Side-chain edits to a minibinder against a DsrE/DsrF-like protein

The target is a DsrE/DsrF-like family protein, or possibly one domain of it. Its site combines hydrophobic side chains on strands with neighboring helices and loops that carry serines, glycines and some charged residues.

Target sequence: MGSQLKVLVILSSSDIDKILTGLLWSTNAFKYKWVSDLKLVFFGPSEKFLSLKDKRVLDALKQFLSYANQKPLACKFLAEQDGTLNELQTVSSELGIDVVYVGSKISSYLSEGYVPLVF

The starting design is a helical minibinder of 75 residues: SKEEMEKKFKLFYAAFVAMIDEMGEGLSEADKAELRQMIYDKMKEEMKNVTSKEDMNEMFDALFSEMVEFIKAKQ

Computed backbone of the complex, before any changes:
């Protein structure tokens, strides 16, 4: 009998240590089956780590993807406002991340019983 | 149901509070408290009109945008 916990991990902070911690937690949650499902969303200042191709964040994200094999999301709205959409889309295409408007998706996950963890 | 809406209110508000804390690290504690109160008040009023998941999503999107705009205005 596996875990019934469904988690929505929102990576928001400009603090890279928080973002790396959130990615590590998410990776371990899949690796050790702490959760029955996990959705990963980049929203906020954290998106600059993707747009700027921060090696530490990209390496941690690739590790997550090797265990979870699912598509994280990144917020299109903020990337449009910051003028980083092209850079974000390029990196996201290479990694298999969907760049979308995430507000309604977060709302839908919460309504479906996902527990939010925000870093 | 009413019970389900109260549970959703608490969950959604907790999510906003957490996002404010992480996105608003440059804001004063007074500004964060103001933003939390603004979100709470608007959410309490808007939830009265929520009758579907679509209504909830629209409310969340609107509050989401207001949170972002508040934080950017304080930069």
């Amino acid at each position: 009998m596996g875990s019934q916990l469904k988690v929505l991990v929102i990576l928001s902070s400009s603090d890279i240590d928080k973002i790396l911690t959130g990615l590590l937690w998410s990776t371990n949650a899949f690796k050790y089956k702490w959760v029955s499902d996990l959705k990963l969303v980049f929203f906020g200042p954290s998106e600059k780590f993707l747009s700027l191709k921060d090696k530490r964040v990209l390496d941690a994200l690739k590790q997550f993807l090797s265990y979870a094999n699912q598509k994280p999301l990144a917020c299109k709205f903020l990337a449009e406002q910051d003028g980083t959409l092209n850079e974000l889309q390029t990196v996201s295409s290479e990694l298999g991340i969907d760049v979308v408007y995430v507000g309604s998706k977060i709302s839908s996950y919460l309504s479906e019983g996902y527990v939010p963890l925000v870093f | 149901s009413k019970e389900e809406m109260e549970k959703k209110f608490k969950l959604f508000y907790a999510a906003f509070v957490a996002m404010i804390d992480e996105m608003g690290e440059g804001l004063s504690e007074a500004d964060k408290a103001e933003l939390r109160q603004m979100i709470y008040d608007k959410m309490k009023e808007e939830m009265k009109n929520v009758t579907s998941k679509e209504d909830m999503n629209e409310m969340f999107d609107a509050l989401f945008s207001e949170m972002v705009e508040f934080i950017k205005a304080k930069q």

All structures and binding effects here are computed, and would need experiments to confirm them. Each trial edits the baseline, the best design so far, beginning with the starting design. Edits always name binder residues, and the residues they contact belong to the target.

Problem 1. Binder F12, in helix 1, rests against target S107 and L110. Is binding lost with F12V?

Solution. Yes, predicted binding declines sharply, and the baseline stays. The variant has no reliable pose. A short, branched valine may cover this patch poorly, and it is also less suited to a helix.

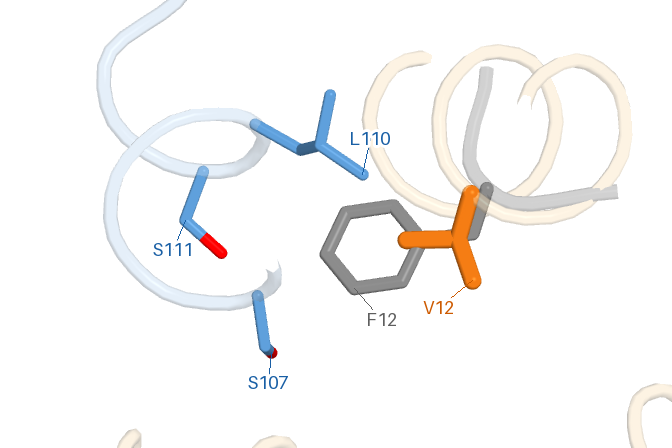
F12V, with the old side chain in gray, the new one in orange and target S107, L110 and S111 in blue. In every panel, a dashed line is a polar contact in that particular model; the description keeps to bonds found in a majority of the models.

Problem 2. Binder F12 meets target S107 and L110, binder M23 covers target F43, G44 and P45, and binder V68 touches target F43, F77 and L78. Is F12L/M23E/V68W deleterious to binding?

Solution. Yes, it is predicted to be strongly deleterious and is dropped. No dependable complex emerges. Placing glutamate against a nonpolar patch could be costly, but the edits cannot be judged separately.

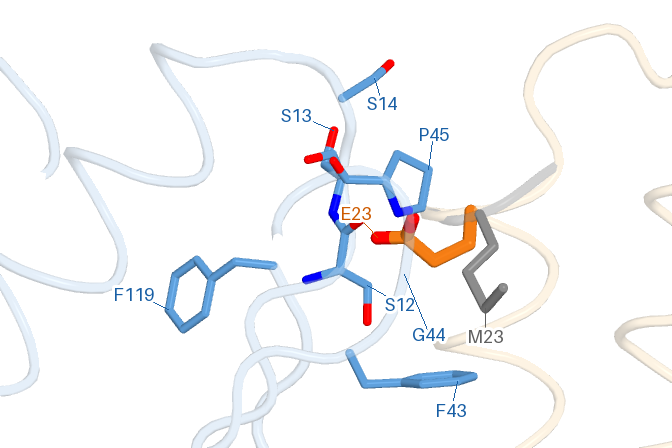
M23E laid onto the baseline's pose, near target F43, G44 and P45.

Problem 3. Binder M56, in helix 3, only grazes target S107 and S111. Were the binder to carry M56T, how would it fare?

Solution. It is predicted to fare worse than the baseline, which stands. Threonine grazes the same serines. Elsewhere, binder M19 leaves target V118, binder M23 leaves target P45, and binder E25 loses its salt bridge to target K18. Threonine may alter how the helices pack, shifting distant contacts.

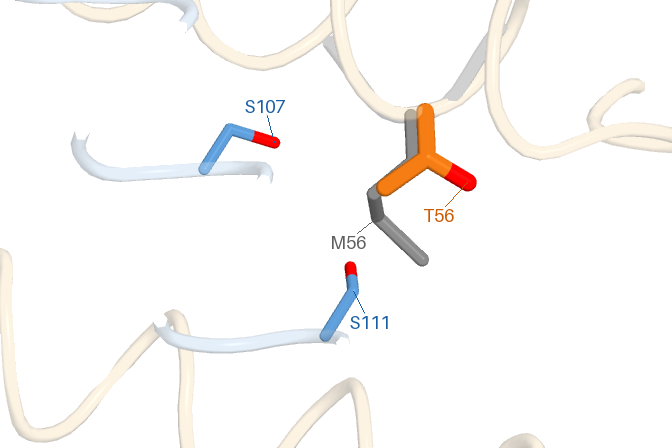
M56T beside target S107 and S111.

Problem 4. Binder E22 lies against target S13, V118 and F119 and forms a salt bridge with target K18. Binder N57 hydrogen-bonds to target S107 and S108, and binder F12 meets target S107 and L110. Is F12V/E22M/N57E predicted to be the better binder?

Solution. No, it is predicted to be far worse, has no trustworthy pose and is discarded. Methionine cannot form the salt bridge, but F12V alone already brings a large decline, so the other edits' effects are unknown.

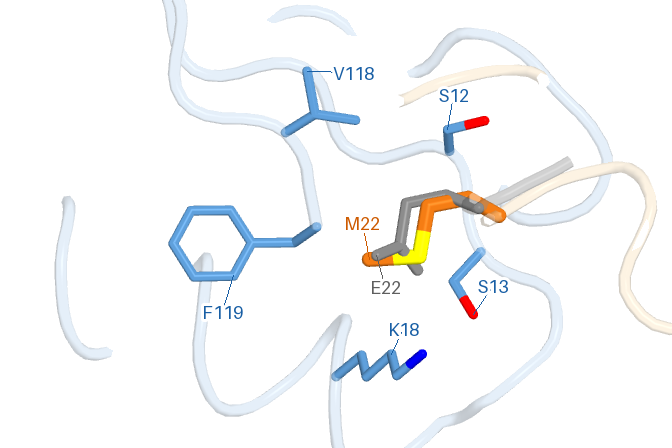
E22M among target S13, K18, V118 and F119.

Problem 5. Binder L11 contacts target L110 and P116, binder E22 pairs with target K18, and binder M56 skims target S107 and S111. Is binding lost with L11K/E22D/M56R?

Solution. Yes, computed binding falls steeply, and the baseline holds. The variant cannot be placed with confidence. Lysine brings charge to a hydrophobic contact and aspartate shortens the acid's reach; either might contribute, as might the arginine.

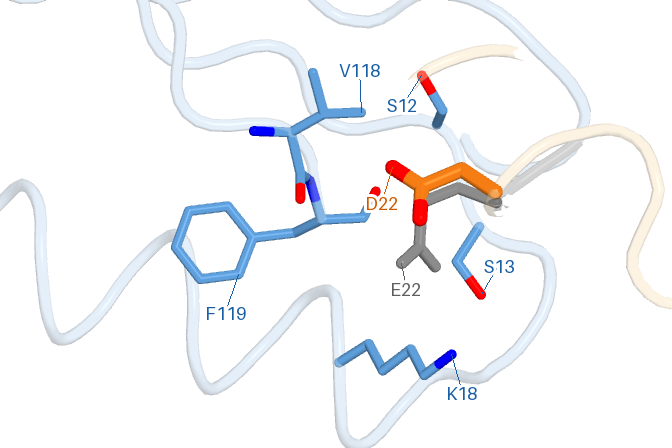
E22D laid onto the baseline's pose, near target S13, K18 and F119.

Problem 6. The ring of binder F12 lies on target S107 and L110. Is F12W deleterious to binding?

Solution. Yes, the predicted harm is large, and phenylalanine stays. No convincing pose is found. Aromatic character alone seems insufficient, perhaps because the larger indole does not fit.

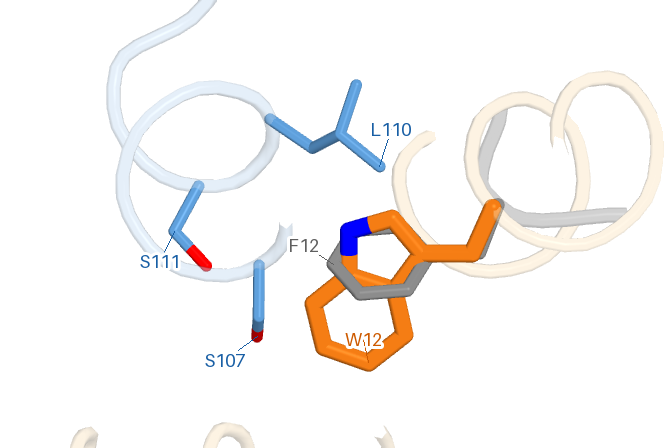
F12W beside target S107, L110 and S111.

Problem 7. Binder M19, in helix 1, nestles against target F43 and V118. How would the binder fare with M19F?

Solution. It is expected to fare far worse, so methionine remains. There is no reliable pose to inspect, but a rigid ring may not follow these strand residues as a flexible chain can.

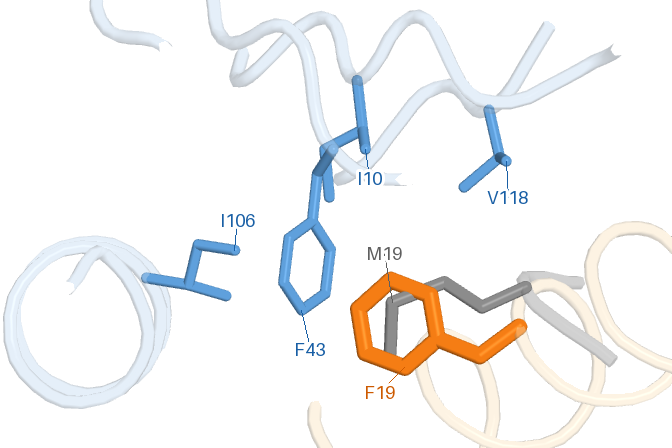
M19F among target I10, F43, I106 and V118.

Problem 8. Binder L11, in helix 1, leans on target L110 and P116. Is the L11F variant predicted to be the better binder?

Solution. No, it is predicted to be worse and is set aside. Its placement is uncertain. Both side chains are hydrophobic, which suggests a difficulty with size or shape.

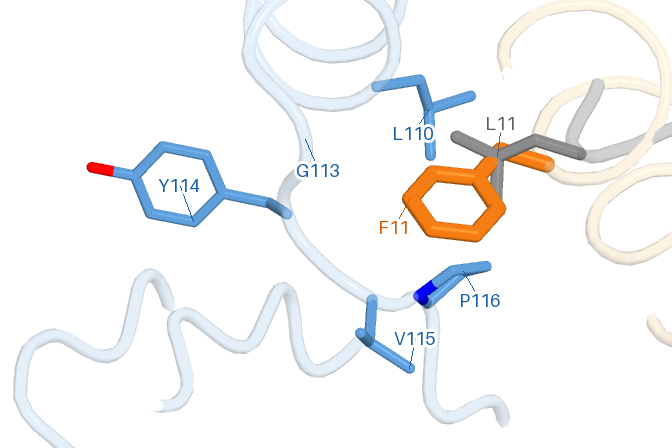
L11F near target L110, G113, V115 and P116.

Problem 9. Binder E22 and K72 form salt bridges with target K18 and D82, respectively, while binder M56 brushes target S107 and S111. Is binding lost with E22D/M56V/K72E?

Solution. Yes, predicted binding declines greatly, and the baseline is unchanged. No clear pose results. The new glutamate could repel target D82, though the shortened acid and the valine in a helix are also possible causes.

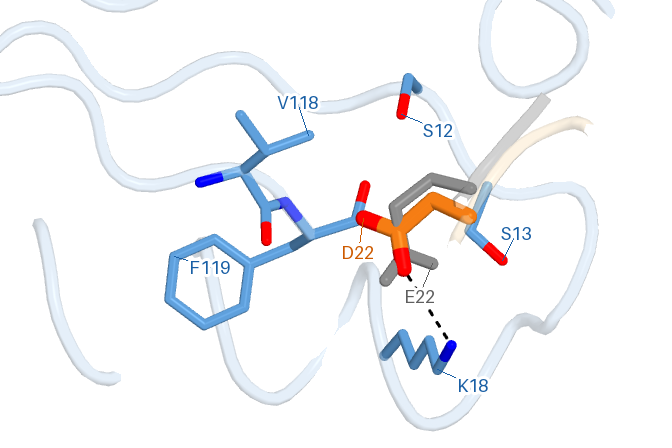
E22D beside target S13, K18, V118 and F119.

Problem 10. In helix 3, binder F60 covers target G103, I106 and S107, binder D61 hydrogen-bonds to the backbone of target S104, and binder V68 meets target F43, F77 and L78. Is F60L/D61L/V68I deleterious?

Solution. Yes, it is computed to be severely deleterious and is not kept. The binding arrangement is unresolved. The leucines remove a broad ring and a hydrogen-bonding side chain, plausible costs that this trial cannot separate.

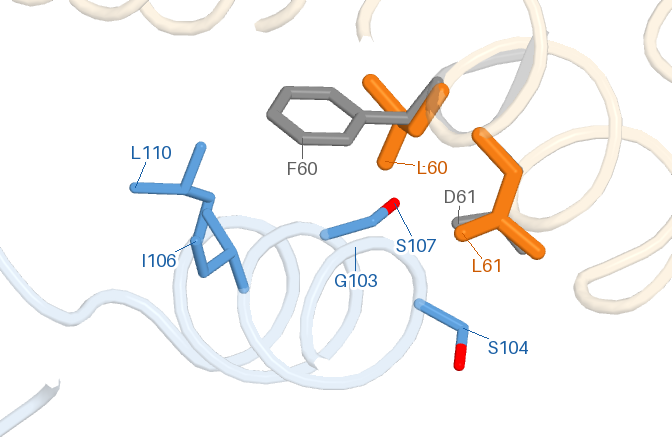
F60L/D61L laid onto the baseline's pose, near target G103, S104, I106 and S107.

Problem 11. Binder M23 and V68 both touch target F43, and binder F60 lies over target G103, I106 and S107. Were the binder to carry M23Q/F60L/V68F, how would it fare?

Solution. Far worse than the baseline, by prediction, so nothing carries forward. No pose is dependable. The recurrence of F60L casts suspicion on it, but a polar glutamine beside target F43 could also hurt.

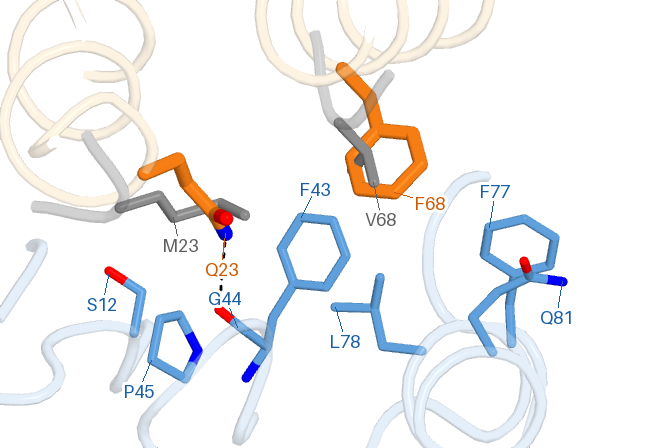
M23Q/V68F with target F43, P45, F77 and L78.

Problem 12. Binder F12 contacts target S107 and L110, binder E22 pairs with target K18, and binder M56 grazes target S107 and S111. Is F12S/E22N/M56Y predicted to be the better binder?

Solution. No, it is predicted to be worse, and the baseline remains. The new serine and tyrosine make only glancing contact. Binder N22 hydrogen-bonds to target S12, K18 and the backbone of F119. Binder K8 gains target S111 and binder F60 gains target L110, but binder L11, M19 and M23 lose target L110, V118 and P45, respectively. The hydrogen bonds may partly offset the lost packing.

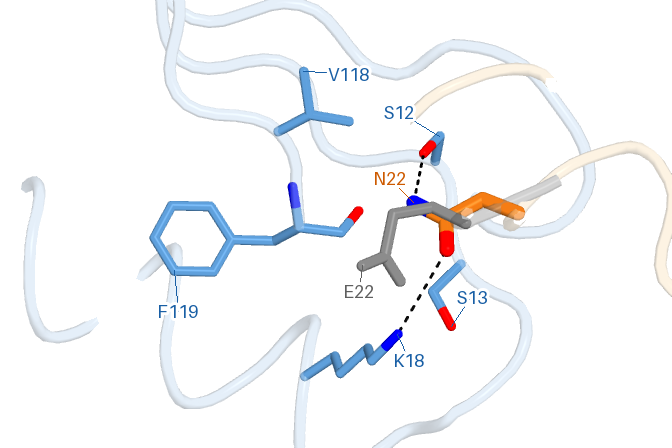
E22N among target S12, S13, K18 and F119.

Problem 13. Binder V68, late in helix 3, sits against target F43, F77 and L78. Is V68Y deleterious to binding?

Solution. No, it is predicted to be highly advantageous, and the variant becomes the baseline. Tyrosine rests on target L78. Binder K8 gains target S111, binder L11 moves from target L110 and P116 to G113 and V115, and binder M23 leaves target P45. The larger side chain may reseat the binder favorably, though the contacts do not explain so large a gain.

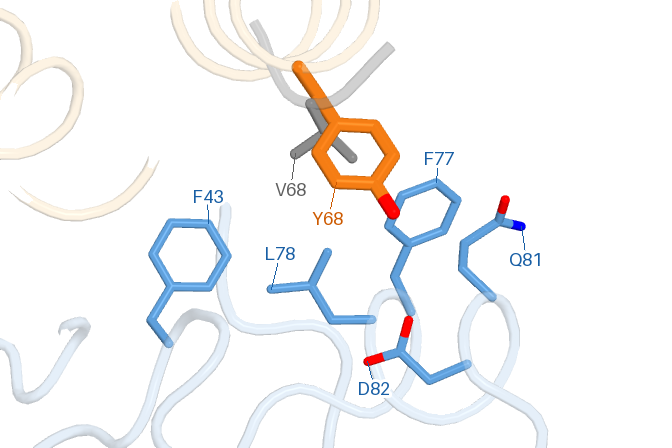
V68Y with target F43, F77, L78, Q81 and D82.

Problem 14. In the baseline carrying V68Y, binder D61 only brushes target G103 and S104. How would the binder fare with D61Y?

Solution. It is predicted to fare far worse, and aspartate stays. Tyrosine finds no lasting target contact, although binder M23 regains target P45. A small acid may suit the start of this target helix, where backbone amides are typically exposed, better than a bulky ring does.

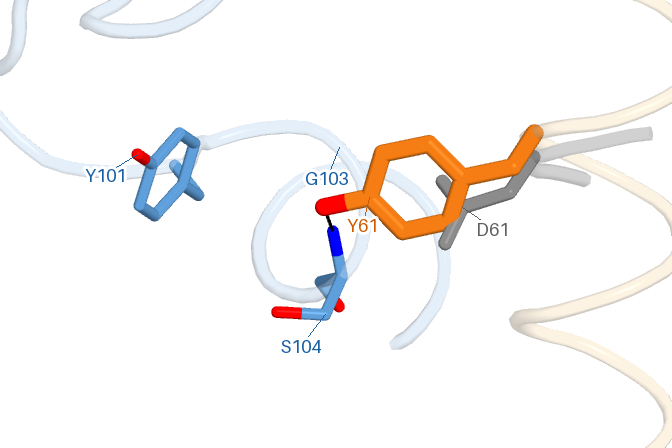
D61Y near target Y101, G103 and S104.

Problem 15. Binder F64, in helix 3, now touches target F43 and L78. Is F64M predicted to be the better binder?

Solution. No, it is predicted to be comparable, and the baseline stands. Methionine contacts target F43, G103 and I106. Binder L11 returns to target L110 and P116, binder M23 gains target G44, and binder A15 loses target L110. One hydrophobic arrangement appears to substitute for another.

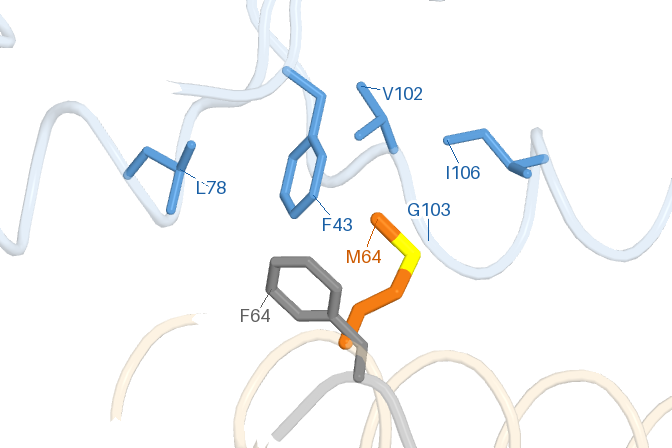
F64M among target F43, L78, G103 and I106.

Problem 16. Binder F12 meets target S107 and L110, binder M56 now has a backbone hydrogen bond with target S107, and binder D61 skims target G103 and S104. Is binding lost with F12S/M56H/D61Y?

Solution. Yes, modelled binding drops sharply, and the edits are discarded. No credible pose appears. D61Y, very unfavorable alone, could account for this without the others.

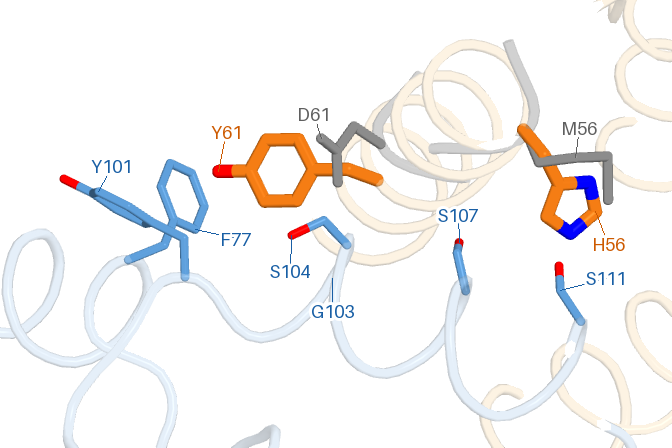
M56H/D61Y near target G103, S104, S107 and S111.

Problem 17. Binder L11 touches target G113 and V115, binder K53 touches target S108, and binder F64 touches target F43 and L78. Is L11M/K53S/F64T deleterious?

Solution. Yes, it is predicted to be deleterious, and the baseline holds. Binder M11 reaches target L110, binder S53 has no stable partner, and binder T64 keeps only target F43. Binder M23 and N57 gain contacts, while binder K8 and A15 lose some. Threonine may underfill the hydrophobic patch, but its effect is not isolated.

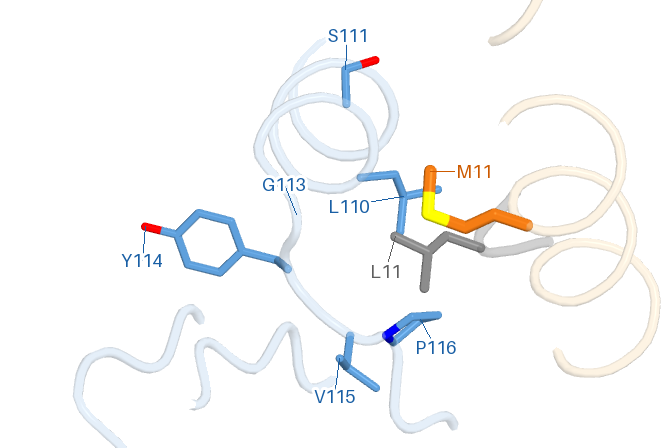
L11M beside target L110, G113, V115 and P116.

Problem 18. Binder M56 has a backbone hydrogen bond with target S107, binder F64 meets target F43 and L78, and binder S65 makes no consistent target contact. Were helix 3 to carry M56L/F64M/S65I, how would the binder fare?

Solution. It is predicted to fare better, and becomes the baseline. Leucine grazes target S107 and S111, methionine lies on target F43, G103 and I106, and isoleucine reaches target F77. Binder M23 regains target G44 and P45, and binder N57 its hydrogen bond to target S108. Binder L11 leaves target G113 and V115, and binder A15 leaves target L110. Since F64M alone is about neutral, the isoleucine contact is a plausible explanation, though M56L or the combination may matter.

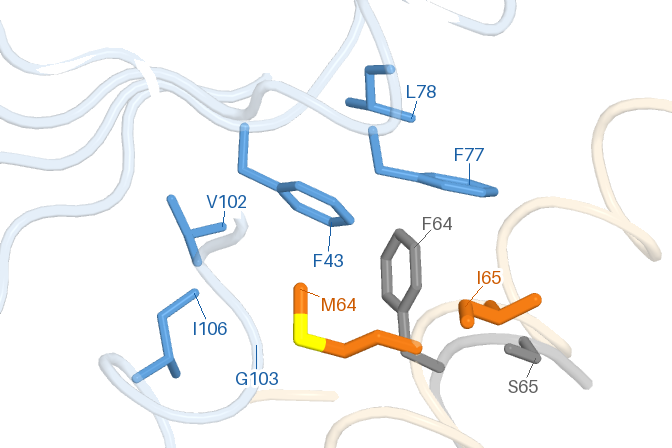
F64M/S65I with target F43, F77, G103 and I106.

The best design overall carries M56L/F64M/S65I/V68Y. It has a confidently modelled interface and is predicted to bind far better than the start.

Final sequence: SKEEMEKKFKLFYAAFVAMIDEMGEGLSEADKAELRQMIYDKMKEEMKNVTSKEDLNEMFDALMIEMYEFIKAKQ

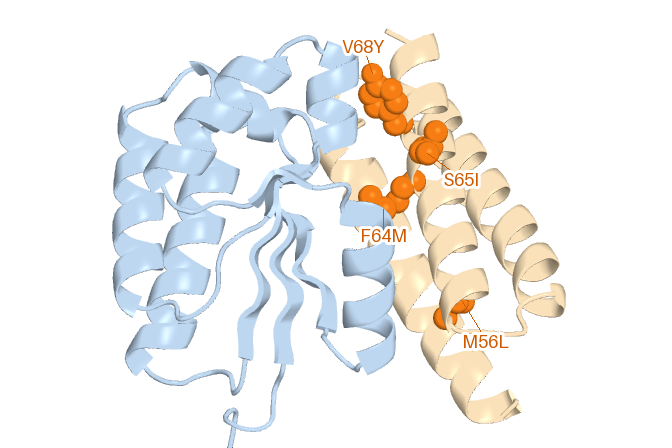
The final complex, with the target in pale blue, the binder in pale orange and side chains that differ from the start as orange spheres.

The predictions favor a closely fitted hydrophobic face. Binder M19, M23, M64 and M67 surround target F43, with phenylalanine serving comparably at binder position 64, while binder F12 and F60 cover target S107 and L110. Tyrosine at binder position 68, finally lying against target F77, L78 and Q81, is the clearest single gain. Binder L56 and I65 are supported only as part of a combination. Around this face, the favored design keeps acidic E22 and E25 by target K18, polar N57 by target S107 and S108, and small, acidic D61 by target G103.

On the binder, the predictions disfavor valine or tryptophan at 12, phenylalanine at 11 or 19, threonine at 56 and tyrosine at 61, so even lightly contacting positions deserve care. Replacing binder E22 or F60, making position 23 polar, and reversing the charge at 72 also look risky, although that evidence comes only from combined edits.